# Substitutions in a minibinder against a HlyB C-terminal domain-containing protein

The target was a haemolysin activator HlyB C-terminal domain-containing protein from Bacteria candidate phyla.

Target sequence: MTTASRFAWLGQFQWVQRLPLLDTQLIFRSDLQLSANPLLVLEQVAVGGRYSVRGYRENTLVRDNAFLTSLEARVPLVRASRWADYLELAPFVDYGRGWQTSQPTPDVLDIASVGIGLRWAATVRVPFPVRPQLEVYWGVPLRNLKTPGGNLQDMGLHLQFILAAF

Starting binder sequence: GIYMKIKEYEDYVIIELLILDEDGDIYDVYIKVKKGEEKIVPLPKGNYVRTRLSKDGNTLSILIKDKDSSHTFTFTKLEEYHN

Here is the predicted structure of the unmutated complex.
Amino acid sequence: MTTASRFAWLGQFQWVQRLPLLDTQLIFRSDLQLSANPLLVLEQVAVGGRYSVRGYRENTLVRDNAFLTSLEARVPLVRASRWADYLELAPFVDYGRGWQTSQPTPDVLDIASVGIGLRWAATVRVPFPVRPQLEVYWGVPLRNLKTPGGNLQDMGLHLQFILAAF
Amino acid sequence: GIYMKIKEYEDYVIIELLILDEDGDIYDVYIKVKKGEEKIVPLPKGNYVRTRLSKDGNTLSILIKDKDSSHTFTFTKLEEYHN
């Protein structure tokens, strides 16, 4: 028998602002997921990792509810040349909080990080335009999470390569 | 600054925006968007508001674009099924 549907909600906000200083782009992101009910693991929010709180391992916290926020500046180091469409330095601050619906509160509710990224893209014709893009972000956890005998294997590095065709 | 009201109806969404632009000018924007529809409302100085409501009505996106900035709001209903 089909039970009555219960909803979880995801709200996402992004603010992009160009600043005159050094032609800097400021990016503020915030995500909020709220669920009235406990969720299956597949439906939960991962807090920690490349797209949430950089410097932490993927899935450091996995929760029914989460608030994620990020402030990043992108400062051009190179403006359009034959080998780079851009080369940018990207300092950032990330914060994430995750909690469970109707379950005991976990020991750790939130994590935060600061860091810096390097962003590069170029356009190459072979024979059609192709745009390789490389991003390297290094994040430093502001809250250390240690497990007995745990390997702190992450150096807080996140790498992404994207290839777009036009 | 942005003040936003969203009212959901069976087949459409009403969005009212009060926008304070970079020059301090204030705009009151009223938008009705149906399921599966995208509307672009032009504003002075080359600015605009783009709204889109998904075909199933579960995702609403609102982009407010100014000369040097953009604000994007996305609201998604996540449906949950229980045995």
């Amino acid at each position: 028998m089909t039970t009555a549907s219960r909803f979880a909600w995801l709200g996402q906000f992004q603010w992009v602002q160009r600043l005159p200083l050094l032609d800097t782009q400021l990016i503020f992101r915030s995500d909020l997921q709220l669920s009235a009910n406990p969720l299956l693991v597949l439906e939960q929010v991962a807090v920690g990792g490349r797209y949430s709180v950089r410097g932490y391992r993927e899935n450091t916290l996995v929760r029914d509810n989460a608030f994620l926020t990020s402030l990043e500046a992108r400062v051009p180091l190179v403006r359009a040349s034959r080998w780079a469409d851009y080369l940018e330095l990207a300092p950032f601050v990330d914060y994430g909080r995750g909690w469970q619906t109707s379950q005991p509160t976990p020991d750790v509710l939130d994590i935060a990080s600061v860091g810096i990224g390097l962003r590069w893209a170029a356009t190459v014709r072979v024979p059609f335009p192709v745009r390789p893009q490389l991003e390297v972000y290094w994040g430093v956890p502001l809250r250390n999470l240690k497990t007995p005998g745990g390997n702190l294997q992450d150096m807080g590095l996140h790498l992404q390569f994207i290839l777009a065709a036009f | 600054g942005i003040y936003m009201k969203i009212k959901e109806y069976e087949d459409y969404v009403i969005i009212e925006l009060l926008i304070l632009d970079e020059d301090g000018d204030i705009y009151d924007v009223y938008i009705k968007v149906k399921k599966g529809e995208e509307k672009i409302v032009p504003l002075p100085k080359g600015n605009y508001v783009r709204t889109r409501l998904s075909k199933d009505g579960n995702t609403l996106s609102i982009l407010i674009k100014d000369k040097d900035s953009s604000h994007t709001f996305t609201f998604t209903k996540l449906e949950e099924y229980h045995n």

All structures and outcomes here came from computational prediction rather than measurement.

## Round 1: p.Ser69Pro and p.Tyr81Asn

Together, p.Ser69Pro and p.Tyr81Asn left a much weaker predicted binder, with no reliable pose on the target. Both positions lay in the binder's seventh strand, which paired with a target strand through backbone hydrogen bonds. Ser69 had rested against target Gln17, while Tyr81 had no consistent partner. Proline lacks an amide hydrogen and fits poorly in strands, making it a plausible but unproven cause.

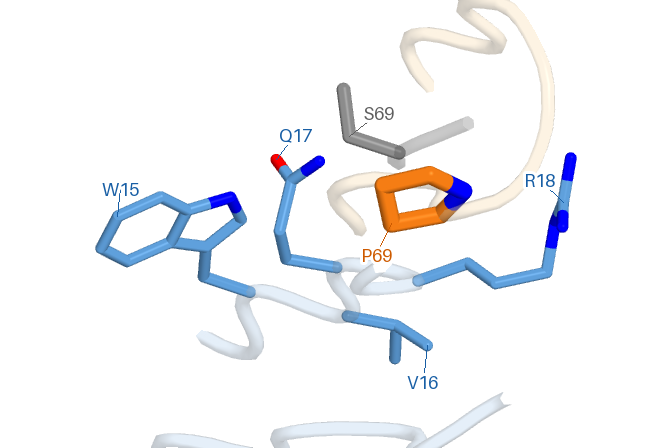
The p.Ser69Pro variant laid onto the earlier pose near target Trp15, Val16, Gln17 and Arg18, with the old side chain gray, the new one orange and target residues blue. Dashes in these pictures mark polar contacts in a single prediction; the text follows the consensus of the predictions, so the two can differ.

## Round 2: p.Thr72Ile and p.Thr74Ile

Following p.Thr72Ile and p.Thr74Ile, the target was predicted to be bound about as well as by the parent sequence, which was retained. The binder's threonines had made backbone hydrogen bonds to target Gln14 and Gln12, respectively, and the isoleucines did the same. Both amino acids are beta-branched and suit strands, which may explain why the hydroxyl groups seemed dispensable.

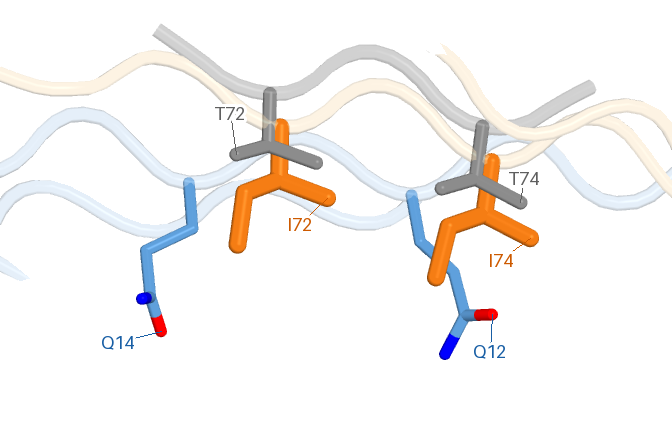
The p.Thr72Ile and p.Thr74Ile substitutions beside target Gln12 and Gln14.

## Round 3: p.Ser70Ala and p.Phe73Ile

Placing p.Ser70Ala and p.Phe73Ile in the binding strand disfavored predicted binding, and the pose became uncertain. Binder Ser70 had paired with target Val16 through its backbone, and binder Phe73 had lain against target Phe13. Alanine can make the same backbone bonds, whereas isoleucine cannot reproduce an aromatic face. That suggested position 73 as the cause, although the pair was not separated.

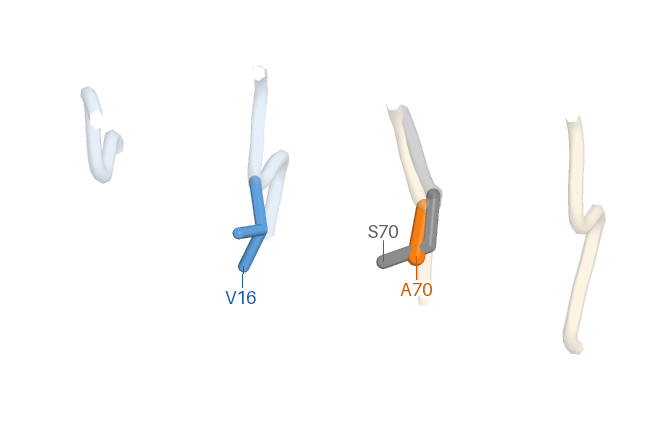
The p.Ser70Ala substitution beside target Val16.

## Round 4: p.His71Pro, p.Lys77Val and p.His82Asn

Computed against the parent sequence, p.His71Pro, p.Lys77Val and p.His82Asn were strongly negative for binding, and no dependable complex emerged. Binder His71 had touched target Phe13 and Trp15 and hydrogen-bonded to the latter. Binder Lys77 had leaned on target Trp9, and binder His82 on target Arg6. Three contacting side chains changed while a proline entered the strand, so several explanations were possible.

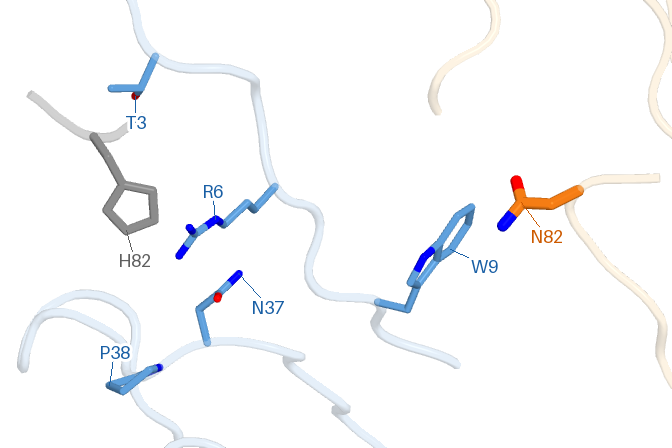
The p.His82Asn substitution laid onto the earlier pose near target Thr3, Arg6 and Trp9.

## Round 5: p.Lys77Asn

Checked in silico, p.Lys77Asn looked like a large downgrade, with no convincing placement of the binder. This single substitution showed that binder position 77 mattered. Lysine's long hydrocarbon stem can lie along an aromatic ring, which probably accounted for its contact with target Trp9. Asparagine is shorter, offers little nonpolar surface and is a poorer strand former.

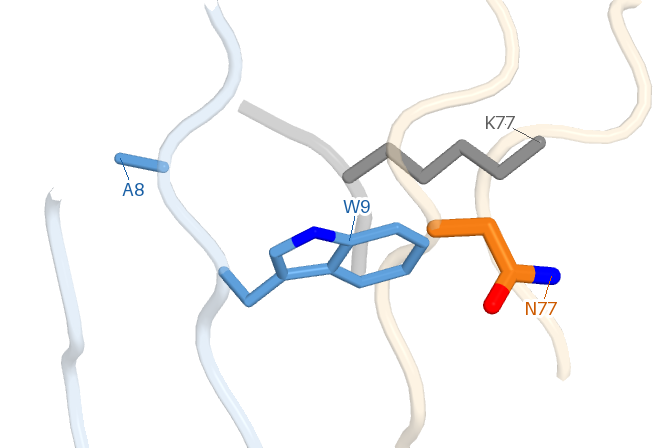
The p.Lys77Asn variant laid onto the earlier pose beside target Ala8 and Trp9.

## Round 6: p.Ser69Ala, p.Phe73Leu and p.Glu80Asp

The combination of p.Ser69Ala, p.Phe73Leu and p.Glu80Asp left the binder much weaker in prediction and without a settled pose. Binder Ser69 and Phe73 had contacted target Gln17 and Phe13, while binder Glu80 had only grazed target Ser5, Arg6 and Glu43. An aliphatic replacement for Phe73 had again accompanied a loss, but the other substitutions could have contributed.

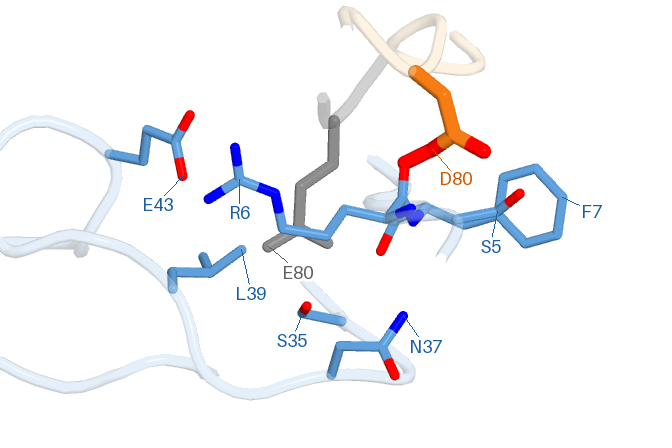
The p.Glu80Asp substitution near target Ser5, Arg6, Phe7 and Glu43.

## Round 7: p.Ser69Val and p.Lys77Phe

After p.Ser69Val and p.Lys77Phe, the target was expected to be bound far worse than by the parent sequence, and the complex could not be modelled reliably. The original binder residues had touched target Gln17 and Trp9, respectively. Phenylalanine would seem a reasonable neighbor for tryptophan, so the old contacts offered no clear explanation. Any benefit might have been masked by branching at position 69.

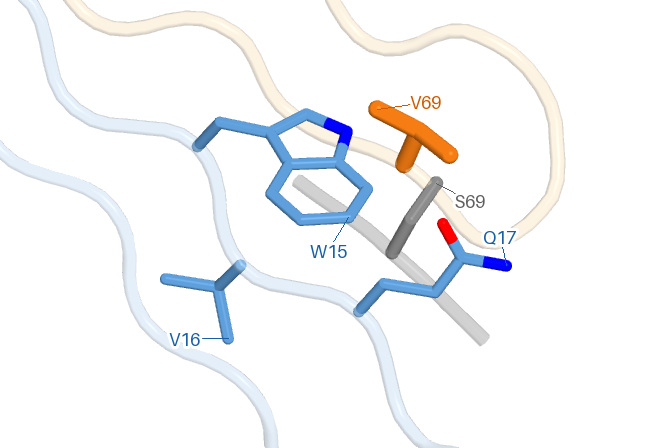
The p.Ser69Val substitution near target Trp15, Val16 and Gln17.

## Round 8: p.Asp68Asn, p.Thr72Trp and p.Glu80Tyr

Introducing p.Asp68Asn, p.Thr72Trp and p.Glu80Tyr strongly disfavored computed binding and left the docking unresolved. Binder Asp68, in the loop before the strand, had made backbone hydrogen bonds to target Gln17 and Arg18 and a salt bridge to that arginine. Asparagine removed the charge. Bulky rings also replaced binder Thr72, opposite target Gln14, and the loosely engaged Glu80. Either charge loss or crowding could have been responsible.

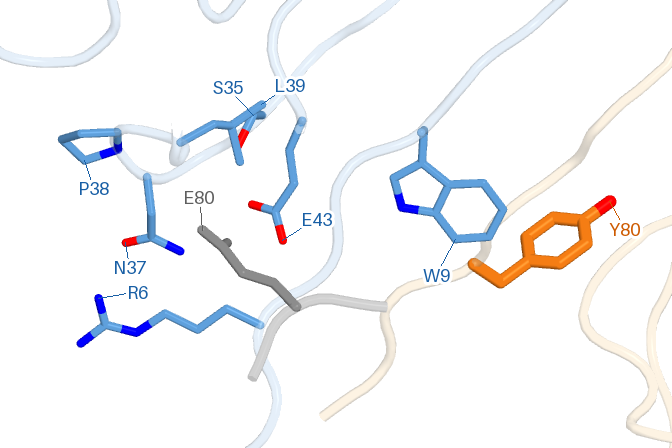
The p.Glu80Tyr substitution laid onto the earlier pose near target Arg6, Leu39 and Glu43.

## Round 9: p.Glu80Thr

In the computed comparison, p.Glu80Thr was positive for binding, and the variant became the parent sequence. Where glutamate had made only glancing contact, binder Thr80 hydrogen-bonded to the backbone of target Arg6 and nestled against target Phe7, Leu39 and Glu43. Binder Tyr81 also gained a backbone hydrogen bond to target Glu43. In this arrangement, a compact, neutral residue probably sat more easily near the target's carboxylate.

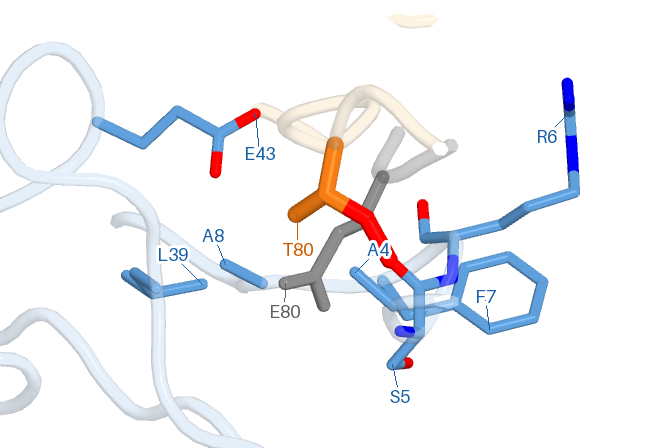
The p.Glu80Thr substitution near target Arg6, Phe7, Leu39 and Glu43.

## Round 10: p.Phe75Asn and p.Leu78Met

On modelling, p.Phe75Asn with p.Leu78Met appeared to be a severe downgrade, yielding no trustworthy pose. Binder Phe75 had only brushed target Leu10 and Gly11. Binder Leu78 had paired with the backbone of target Ala8 and packed against Ala8 and Leu10. Methionine preserved hydrophobic character, so the more drastic change to asparagine was the likelier cause, perhaps by destabilizing the strand.

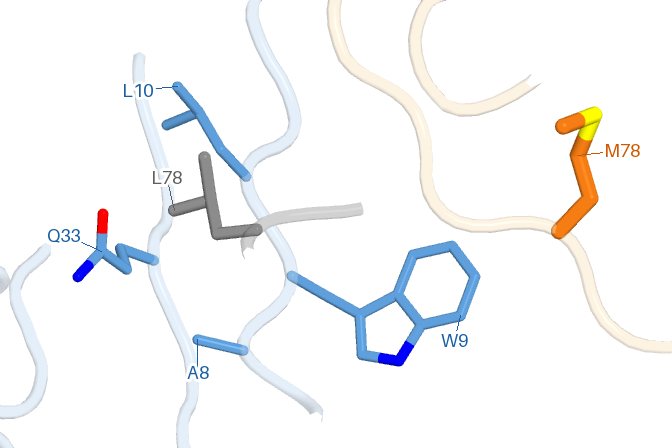
The p.Leu78Met substitution laid onto the earlier pose near target Ala8, Leu10 and Gln33.

## Round 11: p.Asp68Ala and p.Ser69Asp

The pair p.Asp68Ala and p.Ser69Asp produced a far weaker binder in the model, with no well-defined position on the target. In this parent sequence, Asp68 had held target Gln17 and Arg18 through backbone bonds, without the earlier salt bridge, and Ser69 had touched target Gln17. Moving the carboxylate along by one residue may have disturbed the entry into the strand.

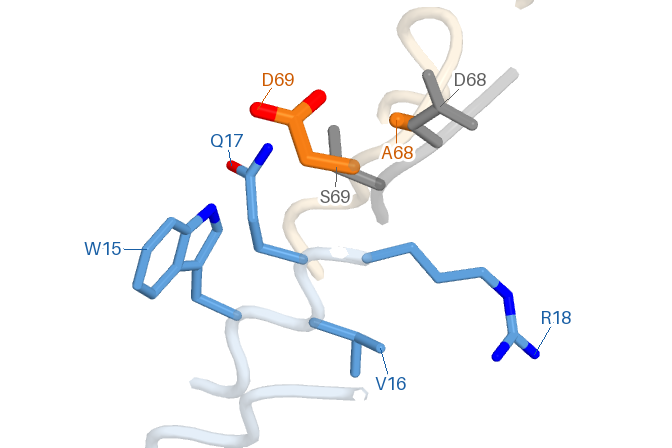
The p.Asp68Ala and p.Ser69Asp substitutions near target Gln17 and Arg18.

## Round 12: p.Tyr81Gln

With p.Tyr81Gln, the target was predicted to be bound about as well as before, so the parent sequence stayed unchanged. Binder Gln81 kept the backbone hydrogen bond to target Glu43 but lost tyrosine's packing against target Leu40. The ring apparently contributed little in this pose.

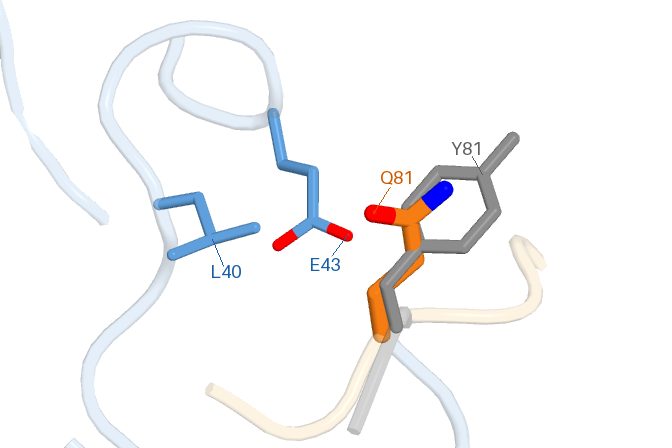
The p.Tyr81Gln substitution beside target Leu40 and Glu43.

## Round 13: p.Thr74Ile and p.Lys77Trp

Within the binding strand, p.Thr74Ile and p.Lys77Trp favored predicted binding, and both were carried forward. Binder Ile74 preserved the backbone pairing with target Gln12. Binder Trp77 covered target Arg6, Ala8 and Trp9, where lysine had reached only Trp9. An indole offers a broad surface to both aromatic and arginine side chains. Given the neutral result in round 2, tryptophan was the likelier contributor, though it was never tested alone.

The surroundings also changed. Binder Glu8 formed a salt bridge with target Arg6, binder Asn58 hydrogen-bonded to that arginine, and binder Phe75 met target Trp9. Meanwhile, binder Leu78 lost contact with target Leu10, and the hydrogen bonds gained in round 9 disappeared.

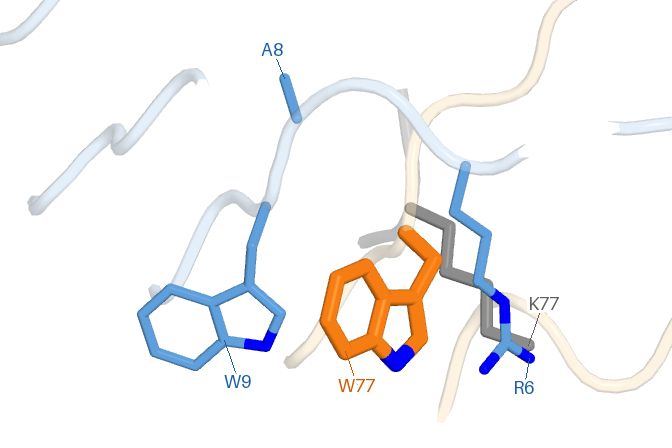
The p.Lys77Trp substitution beside target Arg6, Ala8 and Trp9.

## Round 14: p.Phe73Lys

Computed against the new parent sequence, p.Phe73Lys was sharply negative for binding, and the pose was no longer reliable. A flexible, charged side chain had replaced the binder ring that rested on target Phe13. Alongside the isoleucine and leucine variants, this isolated substitution suggested a need for aromatic packing rather than hydrophobicity alone.

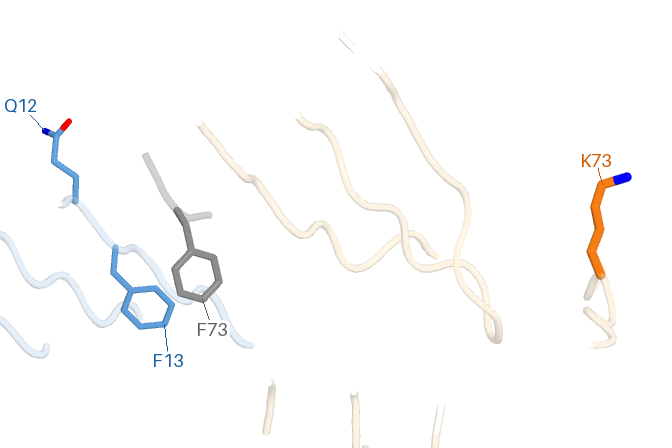
The p.Phe73Lys variant laid onto the earlier pose beside target Gln12 and Phe13.

## Round 15: p.Glu22Asp, p.Leu78Met and p.Thr80Glu

Evaluated in silico, p.Glu22Asp, p.Leu78Met and p.Thr80Glu looked like an upgrade, and all entered the parent sequence. Binder loop residue 22 remained at the fringe of target Gln17. Binder Met78 kept leucine's backbone bonds and packing with target Phe7 and Ala8, and also reached target Gln33. Binder His82 gained contact with target Ala4.

Like the threonine it replaced, binder Glu80 paired with target Ser5 and lay against target Phe7. Position 80 no longer contacted target Glu43, which may explain why glutamate was now acceptable. No substitution could be credited individually, but methionine was evidently tolerated despite round 10.

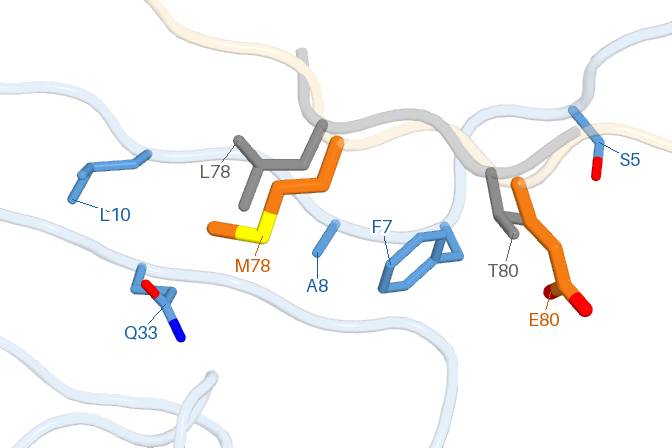
The p.Leu78Met and p.Thr80Glu substitutions near target Ser5, Phe7, Ala8 and Gln33.

## Round 16: p.His71Tyr and p.Met78Val

Making p.His71Tyr and p.Met78Val left a roughly equal predicted binder, and neither was kept. Binder Tyr71 still packed against target Phe13 and Trp15 but lacked histidine's hydrogen bond. Binder Val78 retained the contacts with target Phe7 and Ala8 but fell short of Gln33. Binder Asn83 also lost its hydrogen bond to target Thr2. Preserved packing and backbone pairing seemed sufficient.

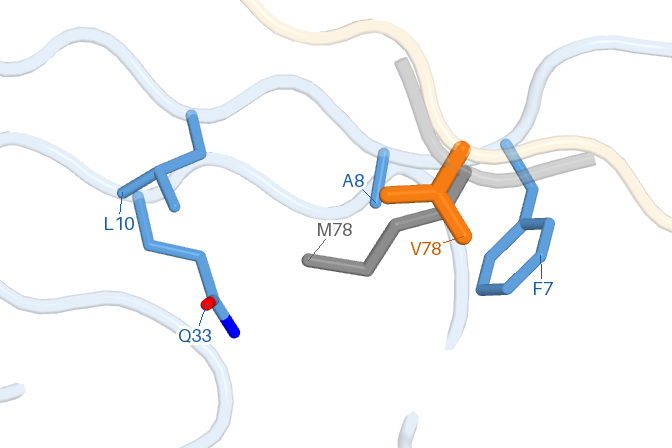
The p.Met78Val substitution near target Phe7, Ala8 and Gln33.

## Round 17: p.Asn58Trp and p.Ile74Met

Following p.Asn58Trp and p.Ile74Met, the target was predicted to be bound far worse, and the parent sequence was retained. Binder Trp58 had no stable partner, whereas asparagine had hydrogen-bonded to target Arg6. Binder residue 74 switched its backbone pairing from target Gln12 to Gln14 and Val16 and packed against target Trp15, suggesting that the strand had slipped out of register. Binder Glu79, His82 and Asn83 lost their respective contacts with target Arg6, Ala4 and Thr2. Either substitution could have prompted the shift.

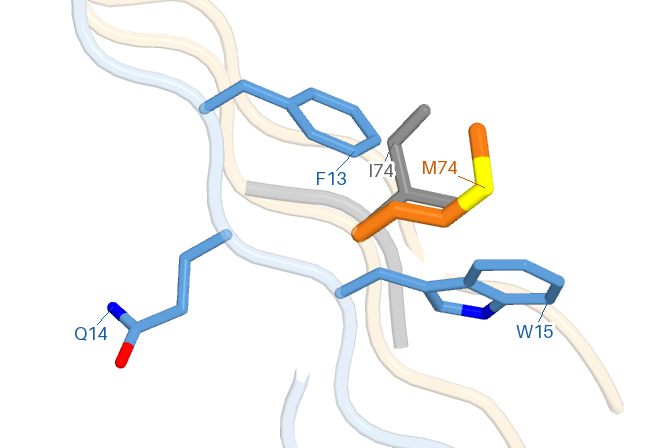
The p.Ile74Met substitution near target Phe13, Gln14 and Trp15, with the old binder laid onto the new pose.

## The final design

The best design came from round 15. It differed from the start by p.Glu22Asp, p.Thr74Ile, p.Lys77Trp and p.Leu78Met, with position 80 having returned to glutamate. Its predicted binding was far better than the starting design's, and its interface was modelled with confidence.

Final binder sequence: GIYMKIKEYEDYVIIELLILDDDGDIYDVYIKVKKGEEKIVPLPKGNYVRTRLSKDGNTLSILIKDKDSSHTFIFTWMEEYHN

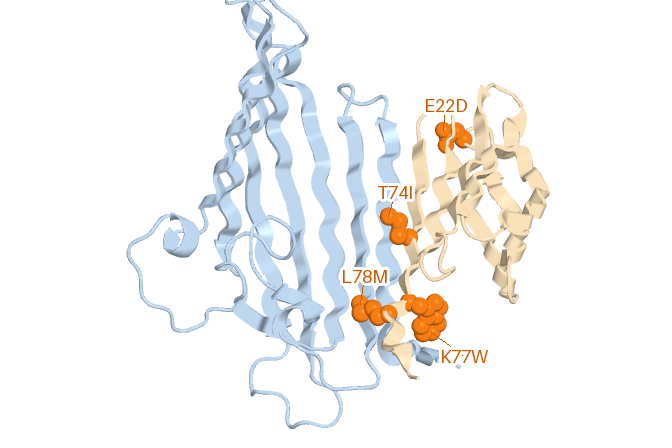
The whole final complex, with the target pale blue, the binder pale orange and side chains that differ from the start as orange spheres.

## What this target wants from a binder

The predictions favored a long binder strand paired in register with target residues 3 to 18. Binder positions 68, 70, 72, 74, 76, 78, 80 and 82 carried the backbone hydrogen bonds. Threonine or isoleucine suited 72 and 74, and leucine, methionine or valine could serve at 78. The preference for threonine or glutamate at 80 appeared to depend on context.

Rings were favored against the target's aromatic residues: histidine or tyrosine at binder position 71 by target Phe13 and Trp15, Phe73 by target Phe13, and Phe75 and Trp77 by target Trp9. Binder Glu8 and Asn58 supplied polar partners for target Arg6.

The predictions argued most directly against asparagine at binder position 77 and lysine at 73. They also discouraged prolines in the strand and replacement of binder Asn58, Asp68, Ser69 or Phe75, although those changes were only tested in combinations.